# Nanobody substitutions at the interface with Immunity protein 8

The target was Immunity protein 8 from *Moraxella cuniculi*.

Target sequence: MQAILKEIYAADADIVLTKYQPEDPDFFDLDLCLLIGASDKEGADIFYLTICTPKWFDEQNFKAPVRGYLLVDCFNLDQIKTKIQHCIEQASGNSWHEIANQINQFALWEFDNYQ

Starting nanobody, numbered sequentially along the chain: QVQLVESGGGLVQAGGSLRLSCAASGFTGSSPTLYWYRQAPGKEREWVAAINIVFGLTRYADSVKGRFTISRDNAKNTVYLQMNSLKPEDTAVYYCNVREHFRSSDNEEYWGQGTQVTVSA

Backbone model:
């Protein structure tokens, strides 16, 4: 079973990714919704990933371990998609649940910590 | 603080219909997803349907696809689950759930108290 990125959206409806330009190319963050599913089936689950610059990340002063961030030097949608697809392709397993748990290590799976 | 209140449950005969409501207040996250879950006695809670507020994307579990429809009234901050062609196996407590899990440090999740749906044979 192989996972692929089926769709990618900015979490903010007012942002069109193909036209997105941060005001400061060295200091930004952008929340993404990734629709990821099995290559041979319809449907996808939502995974959340924040892209950001190192300057932005440093300013947050996180006090605990975090995941779900992809650090980039600038916003380049094609490069970001390529990096995300490469990470997704490393996941392998016999069920969607096994694959989704591996992807959850770098992007937040919508069904993780079912509380 | 977020509050979720389900309503619209009840007793219905197989083949009938019900519409559940989830009134949501007090959240301000961008791109929340509202989920419906259900839990039958002695079973684990299972996902039923979801609607993403920003994209309008609706998704359904296979067991309800074609029978249930999720929708939203943005003016009233209310999400609906229209349940048609109900079966006895749809009997459960139905919960609405909102997640704002964009980032690991913002791991906020909210549940309603649930509304009972009982489908008689």

All structures and binding outcomes described here came from computation, not from experiment.

## CDR2 and CDR3 contacts

Variant 1 introduced V54W, R59H and F102Y into the starting nanobody. In CDR2, V54 had rested against target A13, while R59 had lain against target I46 and formed a salt bridge with E110. In CDR3, F102 had contacted target Y48. The variant ranked far lower, and the starting design remained the running best. No reliable binding geometry emerged. Histidine is shorter than arginine and mostly neutral, so loss of the salt bridge was a plausible cause, although the bulky tryptophan could also have interfered.

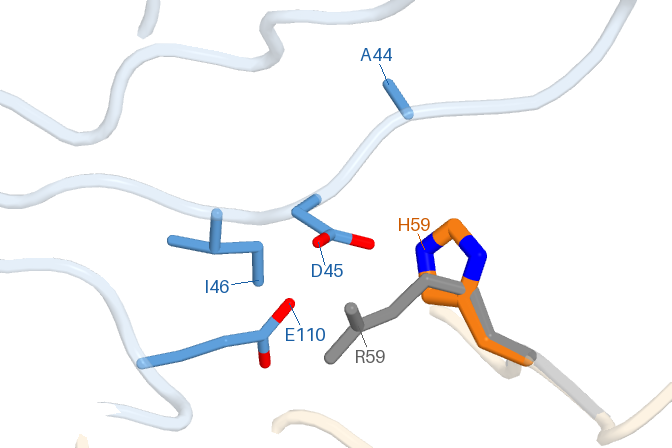
R59H overlaid on the earlier pose, with the old side chain in gray, the new one in orange, and target A44, D45, I46 and E110 in blue. Here and below, any dashes link polar atoms that lie close in one sampled model; the text follows the consensus of the predictions, so the two can differ.

Variant 2 combined F55M, R59V and R103K. Binder F55 had covered target Y9 and C33, and R59 had paired with target E110. R103 in CDR3 had formed salt bridges with target D29 and D31, hydrogen-bonded to T50 and leaned on W56 and Y69. The set was predicted to weaken binding greatly and was discarded. The model could not place this nanobody with confidence. Valine cannot form a salt bridge, and lysine keeps the charge but lacks arginine's flat, hydrogen-bonding guanidinium group, so either arginine replacement may have been costly.

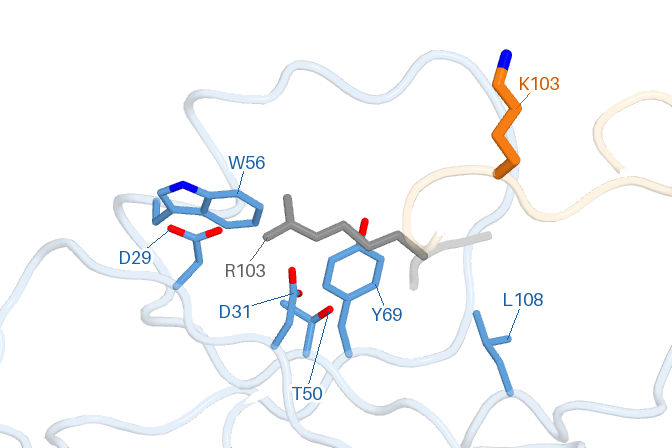
R103K overlaid on the earlier pose, beside target D29, D31, T50, W56 and Y69.

Variant 3 carried H101F and E108G, both in CDR3. H101 had only grazed target Y48, and binder E108 had no persistent partner on the target. The pair was expected to hurt and was not kept. Its binding mode was uncertain, and the sparse original contacts did not explain the decline.

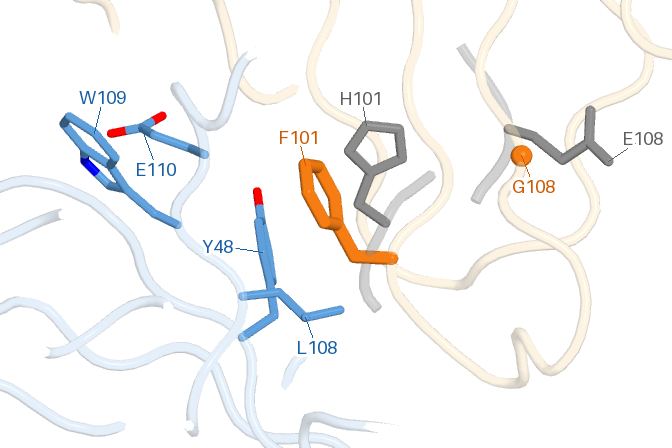
H101F and E108G with target Y48, L108, W109 and E110.

In variant 4, the substitutions were V54G, R99G and N107I. Binder V54 had contacted target A13, R99 in CDR3 had hydrogen-bonded to the backbone of target E110, and N107 had made no lasting contact. By the model, this variant was far less likely to bind than the starting design. No dependable complex was obtained. The glycines removed side chains that had reached the target and may also have made both loops more flexible.

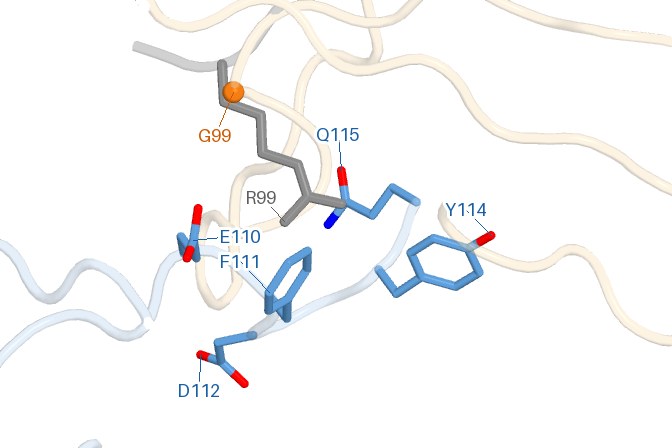
R99G overlaid on the earlier pose, near target E110, F111, D112 and Y114.

Variant 5 brought together R59L, F102L and S104Q. Binder R59 had engaged target I46 and E110, F102 had met target Y48, and S104 in CDR3 had hydrogen-bonded to the backbone of target R67. The combination was predicted to be very harmful, leaving the running best unchanged. The nanobody's placement was unresolved. Leucine could preserve nonpolar contact with I46 but not the pairing with E110, which again suggested a role for charge at position 59, without excluding effects from the other substitutions.

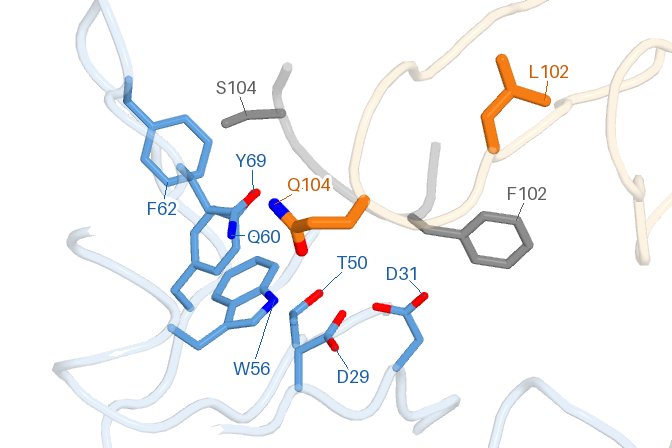
S104Q and F102L overlaid on the earlier pose, with target D29, D31, W56, F62 and Y69.

## CDR3 and the surface around target Y48 and L108

Variant 6 paired H101F with D106I. Binder H101 had made marginal contact with target Y48, while D106, also in CDR3, had no regular partner. This variant ranked higher and became the running best.

F101 now lay against target Y48, L108 and E110, and I106 brushed L108 and D112. Binder N97 gained packing against target Y114, R99 a hydrogen bond to the backbone of target N113, and R103 packing against target D31, while S31 eased away from target A11. Phenylalanine probably suited the largely nonpolar Y48 and L108 surface. However, H101F had also been present in variant 3, so its value may have depended on its neighbors, or D106I may have contributed by removing a negative charge near target D112.

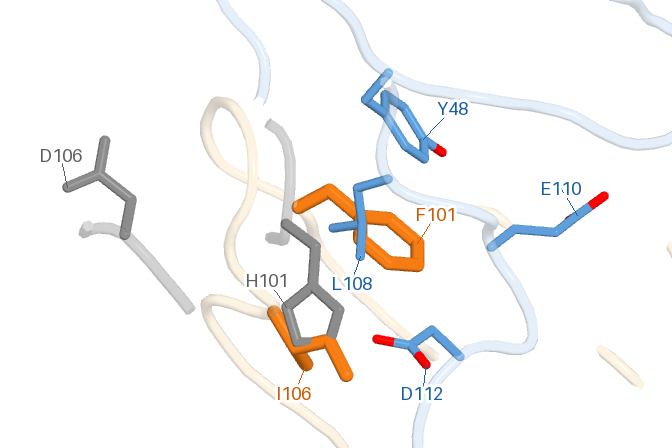
H101F and D106I with target Y48, L108, E110 and D112.

Variant 7 added S30V, N97D and R103H to the new running best. S30 in CDR1 had skimmed target A11, and N97 in CDR3 had packed against and hydrogen-bonded to target Y114. R103 had paired with target D29 and D31 and contacted W56 and Y69. The substitutions were predicted to weaken binding and were dropped. V30 settled against A11, but D97 kept only faint contact with Y114, as did H103 with D31. Losing the R103 salt bridges probably outweighed the gains, which included a salt bridge from binder R59 to target D45.

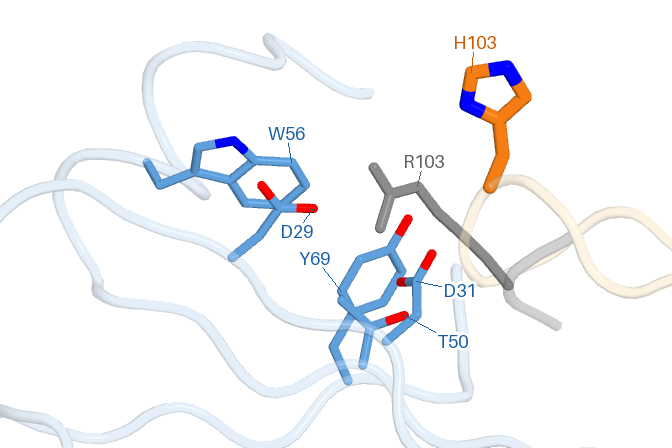
R103H with target D29, D31, T50, W56 and Y69.

Variant 8 consisted of F101L and S104L. Binder F101 had covered target Y48, L108 and E110, and S104 had lightly touched target R67, G68 and L108. The variant ranked below the running best. L101 retained the same partners, and L104 spread across target V66, R67, G68 and Y69. Elsewhere, binder V54 and N97 lost their packing against target A13 and Y114, respectively, and R99 lost its bond to target N113. Added bulk at position 104 may have shifted the nanobody at the expense of distant contacts.

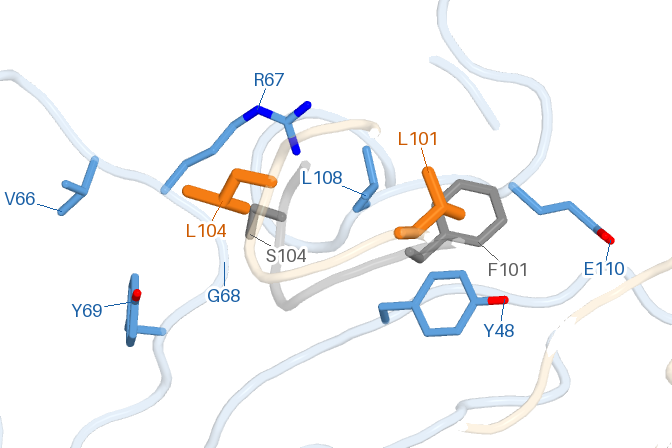
S104L and F101L with target Y48, V66, R67, G68, Y69, L108 and E110.

Variant 9 coupled S104L with S105V. Both serines had been in slight contact with target L108, and S104 also with R67 and G68. The model made this variant less likely to bind, and it was set aside. L104 pressed against R67 and G68, whereas V105 had no stable contact. New packing appeared at target A11, D31 and I46, but binder N97 again loosened from target Y114, R99 from N113, and F101 from E110. The two variants together suggested that leucine at position 104 gained local contact while disturbing the wider fit.

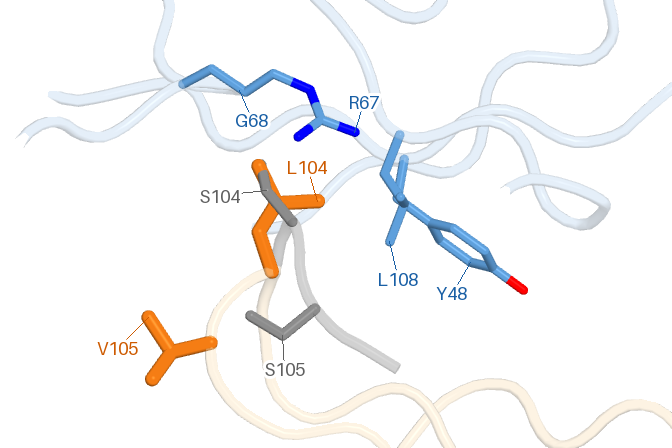
S104L and S105V with target Y48, R67, G68 and L108.

## CDR2 and the patch around target Y9

Variant 10 contained S31I, F55M and S105T. S31 in CDR1 had sat at the edge of target A11, C33 and Y48, F55 had rested on target Y9 and C33, and S105 had grazed target L108. The set was predicted to be harmful and was not retained. M55 contacted Y9 but not C33, I31 remained peripheral, and T105 made no consistent contact. Binder N52 and V54 gained contacts with target Y9, but N97 lost its hold on target Y114 and R99 its bond to the target D112 backbone. Flexible methionine may have filled the Y9 and C33 patch less well.

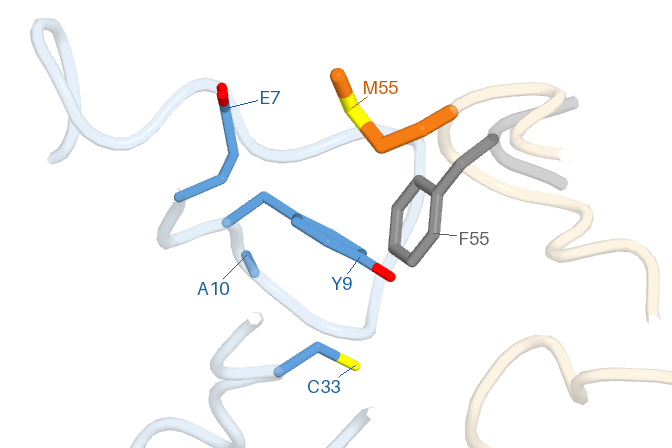
F55M with target E7, Y9, A10 and C33.

Variant 11 introduced F55W, R59G and E109Y. Binder F55 had contacted target Y9 and C33, R59 had engaged target I46 and E110, and E109 in CDR3 had just reached target Y114. It ranked far below the running best. No trustworthy arrangement of the complex was found. Glycine eliminated the side chain that had formed the salt bridge, and tryptophan may have been too large for the patch.

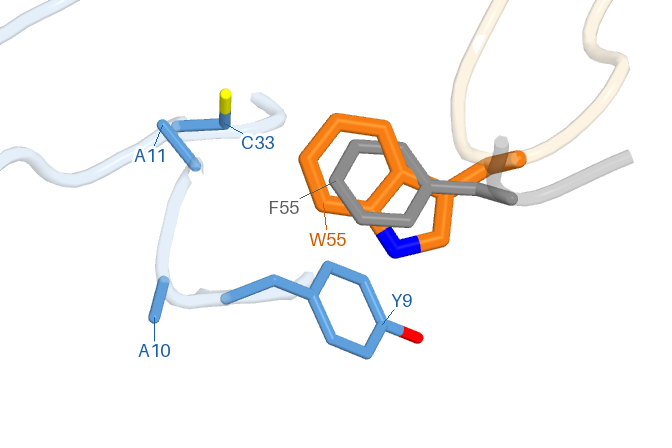
F55W with target Y9, A10, A11 and C33.

Variant 12 comprised S31N, F55L and L57I. Binder S31 had lightly contacted target A11, C33 and Y48. In CDR2, F55 had lain on target Y9 and C33, and L57 on target L35. These substitutions were predicted to strengthen binding greatly, and all three were carried forward. L55 kept Y9 and C33 and added target A13, while I57 kept L35 and added Y9. N31 made the same faint contacts as serine. The branched aliphatic side chains probably fitted more closely around Y9, although no single substitution could be credited.

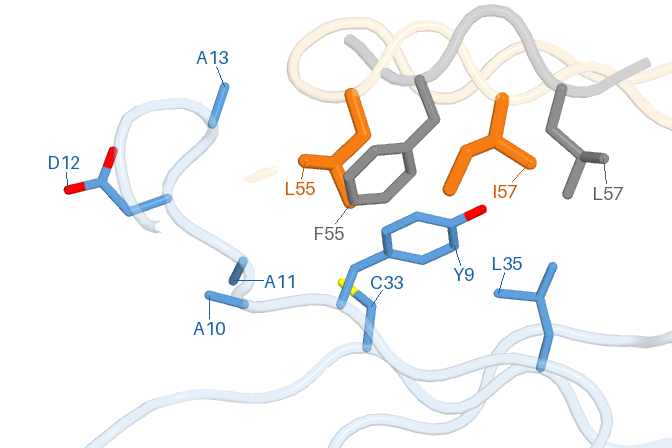
F55L and L57I with target Y9, A13, C33 and L35.

## CDR1 and CDR3 contacts

Variant 13 applied N31G, R99H and R103Y to that design. Binder N31 had been peripheral, and R99 had bonded to the backbone of target E110, D112 and N113 while leaning on Y114. R103 had paired with target D29 and D31 and contacted W56. The changes were expected to hurt severely and were rejected. The model gave no well-defined complex. Neither histidine nor tyrosine reproduces arginine's charge and hydrogen-bonding pattern, so both polar attachments of CDR3 were probably compromised.

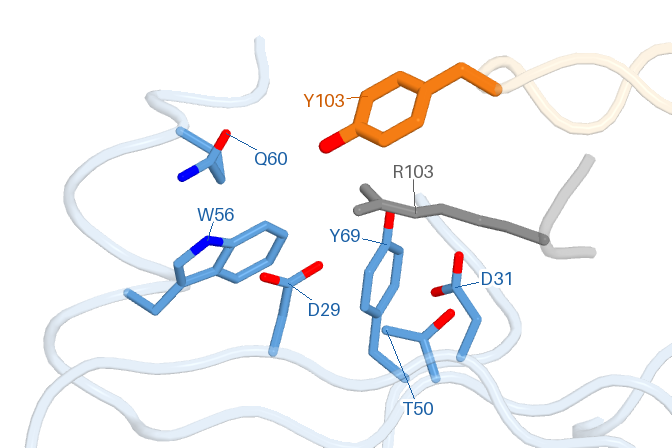
R103Y overlaid on the earlier pose, with target D29, D31, T50, W56 and Y69.

Variant 14 carried T33S, S104A and E108G. T33 in CDR1 had brushed target Y48 and E110, S104 had by then been hydrogen-bonded to the target Y48 backbone, and binder E108 had lacked a steady partner. The combination was predicted to be helpful and became the running best. S33 grazed Y48, A104 lightly touched target Y48, R67, G68 and L108, and G108 had no lasting contact. These contacts did not explain the gain. E108G had accompanied a decline in variant 3, so its own contribution remained unclear.

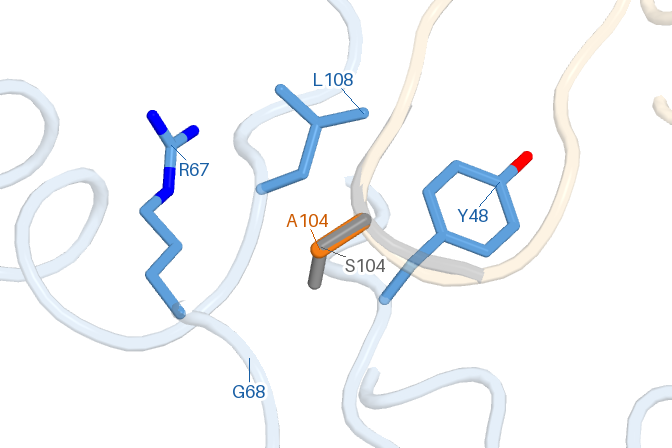
S104A with target Y48, R67, G68 and L108.

## Contacts around target Y9 and Y48

Variant 15 joined I57T and R59S. Binder I57 had nestled against target Y9 and L35, and R59 had retained its contacts with target I46 and E110. By the model, binding was far less likely, and variant 14 remained the running best. The binding geometry could not be established. Small polar side chains probably sacrificed both nonpolar surface and the salt bridge.

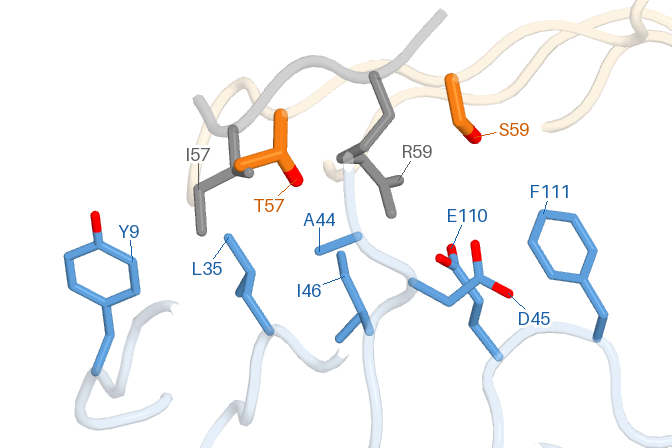
R59S and I57T with target Y9, L35, I46, E110 and F111.

Variant 16 combined the reversion L55F with N97D. Binder L55 had contacted target Y9, A13 and C33, and N97 had both bonded to and rested against target Y114. The pair was predicted to weaken binding and was not adopted. F55 sat on target A11 and A13, without packing against Y9 or C33, and D97 kept only the hydrogen bond. Binder Y35 and I106 also lost packing against target E110 and L108, respectively. Leucine may have fitted position 55 better, although a new negative charge facing an acidic target surface could also have been responsible.

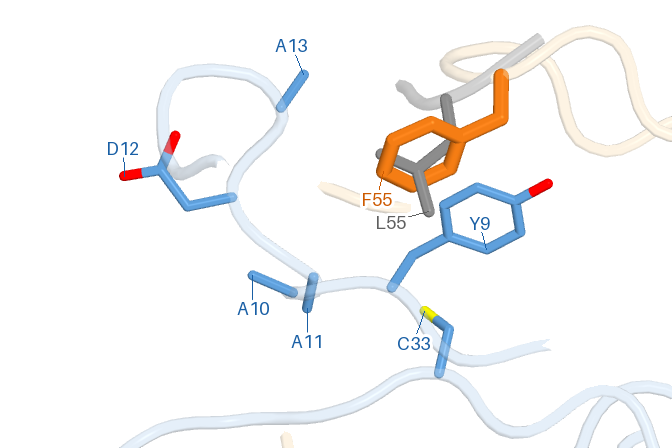
L55F with target Y9, A11, A13 and C33.

In variant 17, the substitutions were F101Y and A104P. Binder F101 had spanned target Y48, L108 and E110, and A104 had skimmed target Y48, R67, G68 and L108. The variant ranked lower and was discarded. Y101 retained only Y48, P104 met target Y69, and binder N31 gained hydrogen bonds to target A11 and Y48. The added hydroxyl may have been poorly accommodated near L108, or proline may have reshaped the loop.

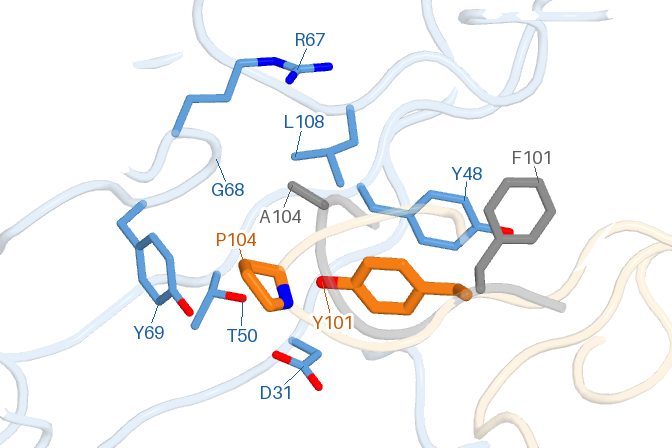
F101Y and A104P with target Y48, R67, G68, Y69 and L108.

## The interface as a whole

Variant 14 was the best design overall and ranked far higher than the starting nanobody, with a confidently predicted interface. It carried S31N, T33S, F55L, L57I, H101F, S104A, D106I and E108G.

Final sequence: QVQLVESGGGLVQAGGSLRLSCAASGFTGSNPSLYWYRQAPGKEREWVAAINIVLGITRYADSVKGRFTISRDNAKNTVYLQMNSLKPEDTAVYYCNVREFFRASINGEYWGQGTQVTVSA

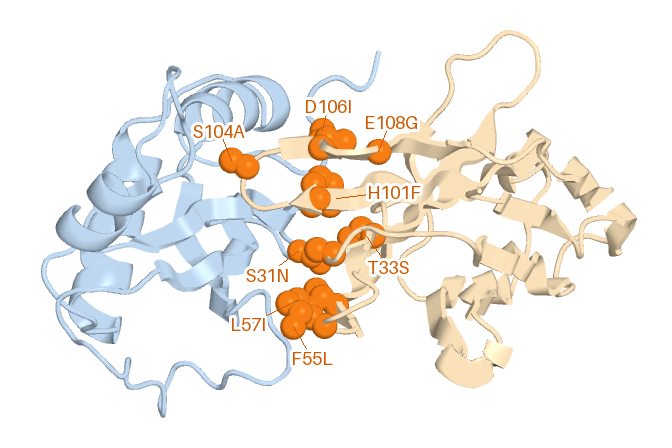
The final complex, with the target in pale blue, the binder in pale orange, and side chains that differ from the start as orange spheres.

The predictions favored a binder that met this target's acidic side chains and exposed backbone with arginine. Binder R59 paired with target E110, R103 paired with target D29 and D31 beside W56, and R99 bonded to the backbone of target E110 and D112. Every variant that replaced one of these arginines ranked lower, though always alongside other substitutions.

On the nonpolar surfaces, the predictions favored branched aliphatic side chains at binder positions 54, 55 and 57, against target Y9, A13, C33 and L35. They also favored phenylalanine at 101 together with isoleucine at 106, over target Y48 and L108. Binder Y35, Y37, W47 and W111, which were never varied, supplied aromatic contacts along target E110, F111 and Y114, and neutral N97 also held Y114.

By the model, the changes to avoid were loss of any of the three arginines, methionine or an aromatic ring in place of L55, aspartate at 97, and bulky side chains or proline at 104, where the small alanine or serine was preferred.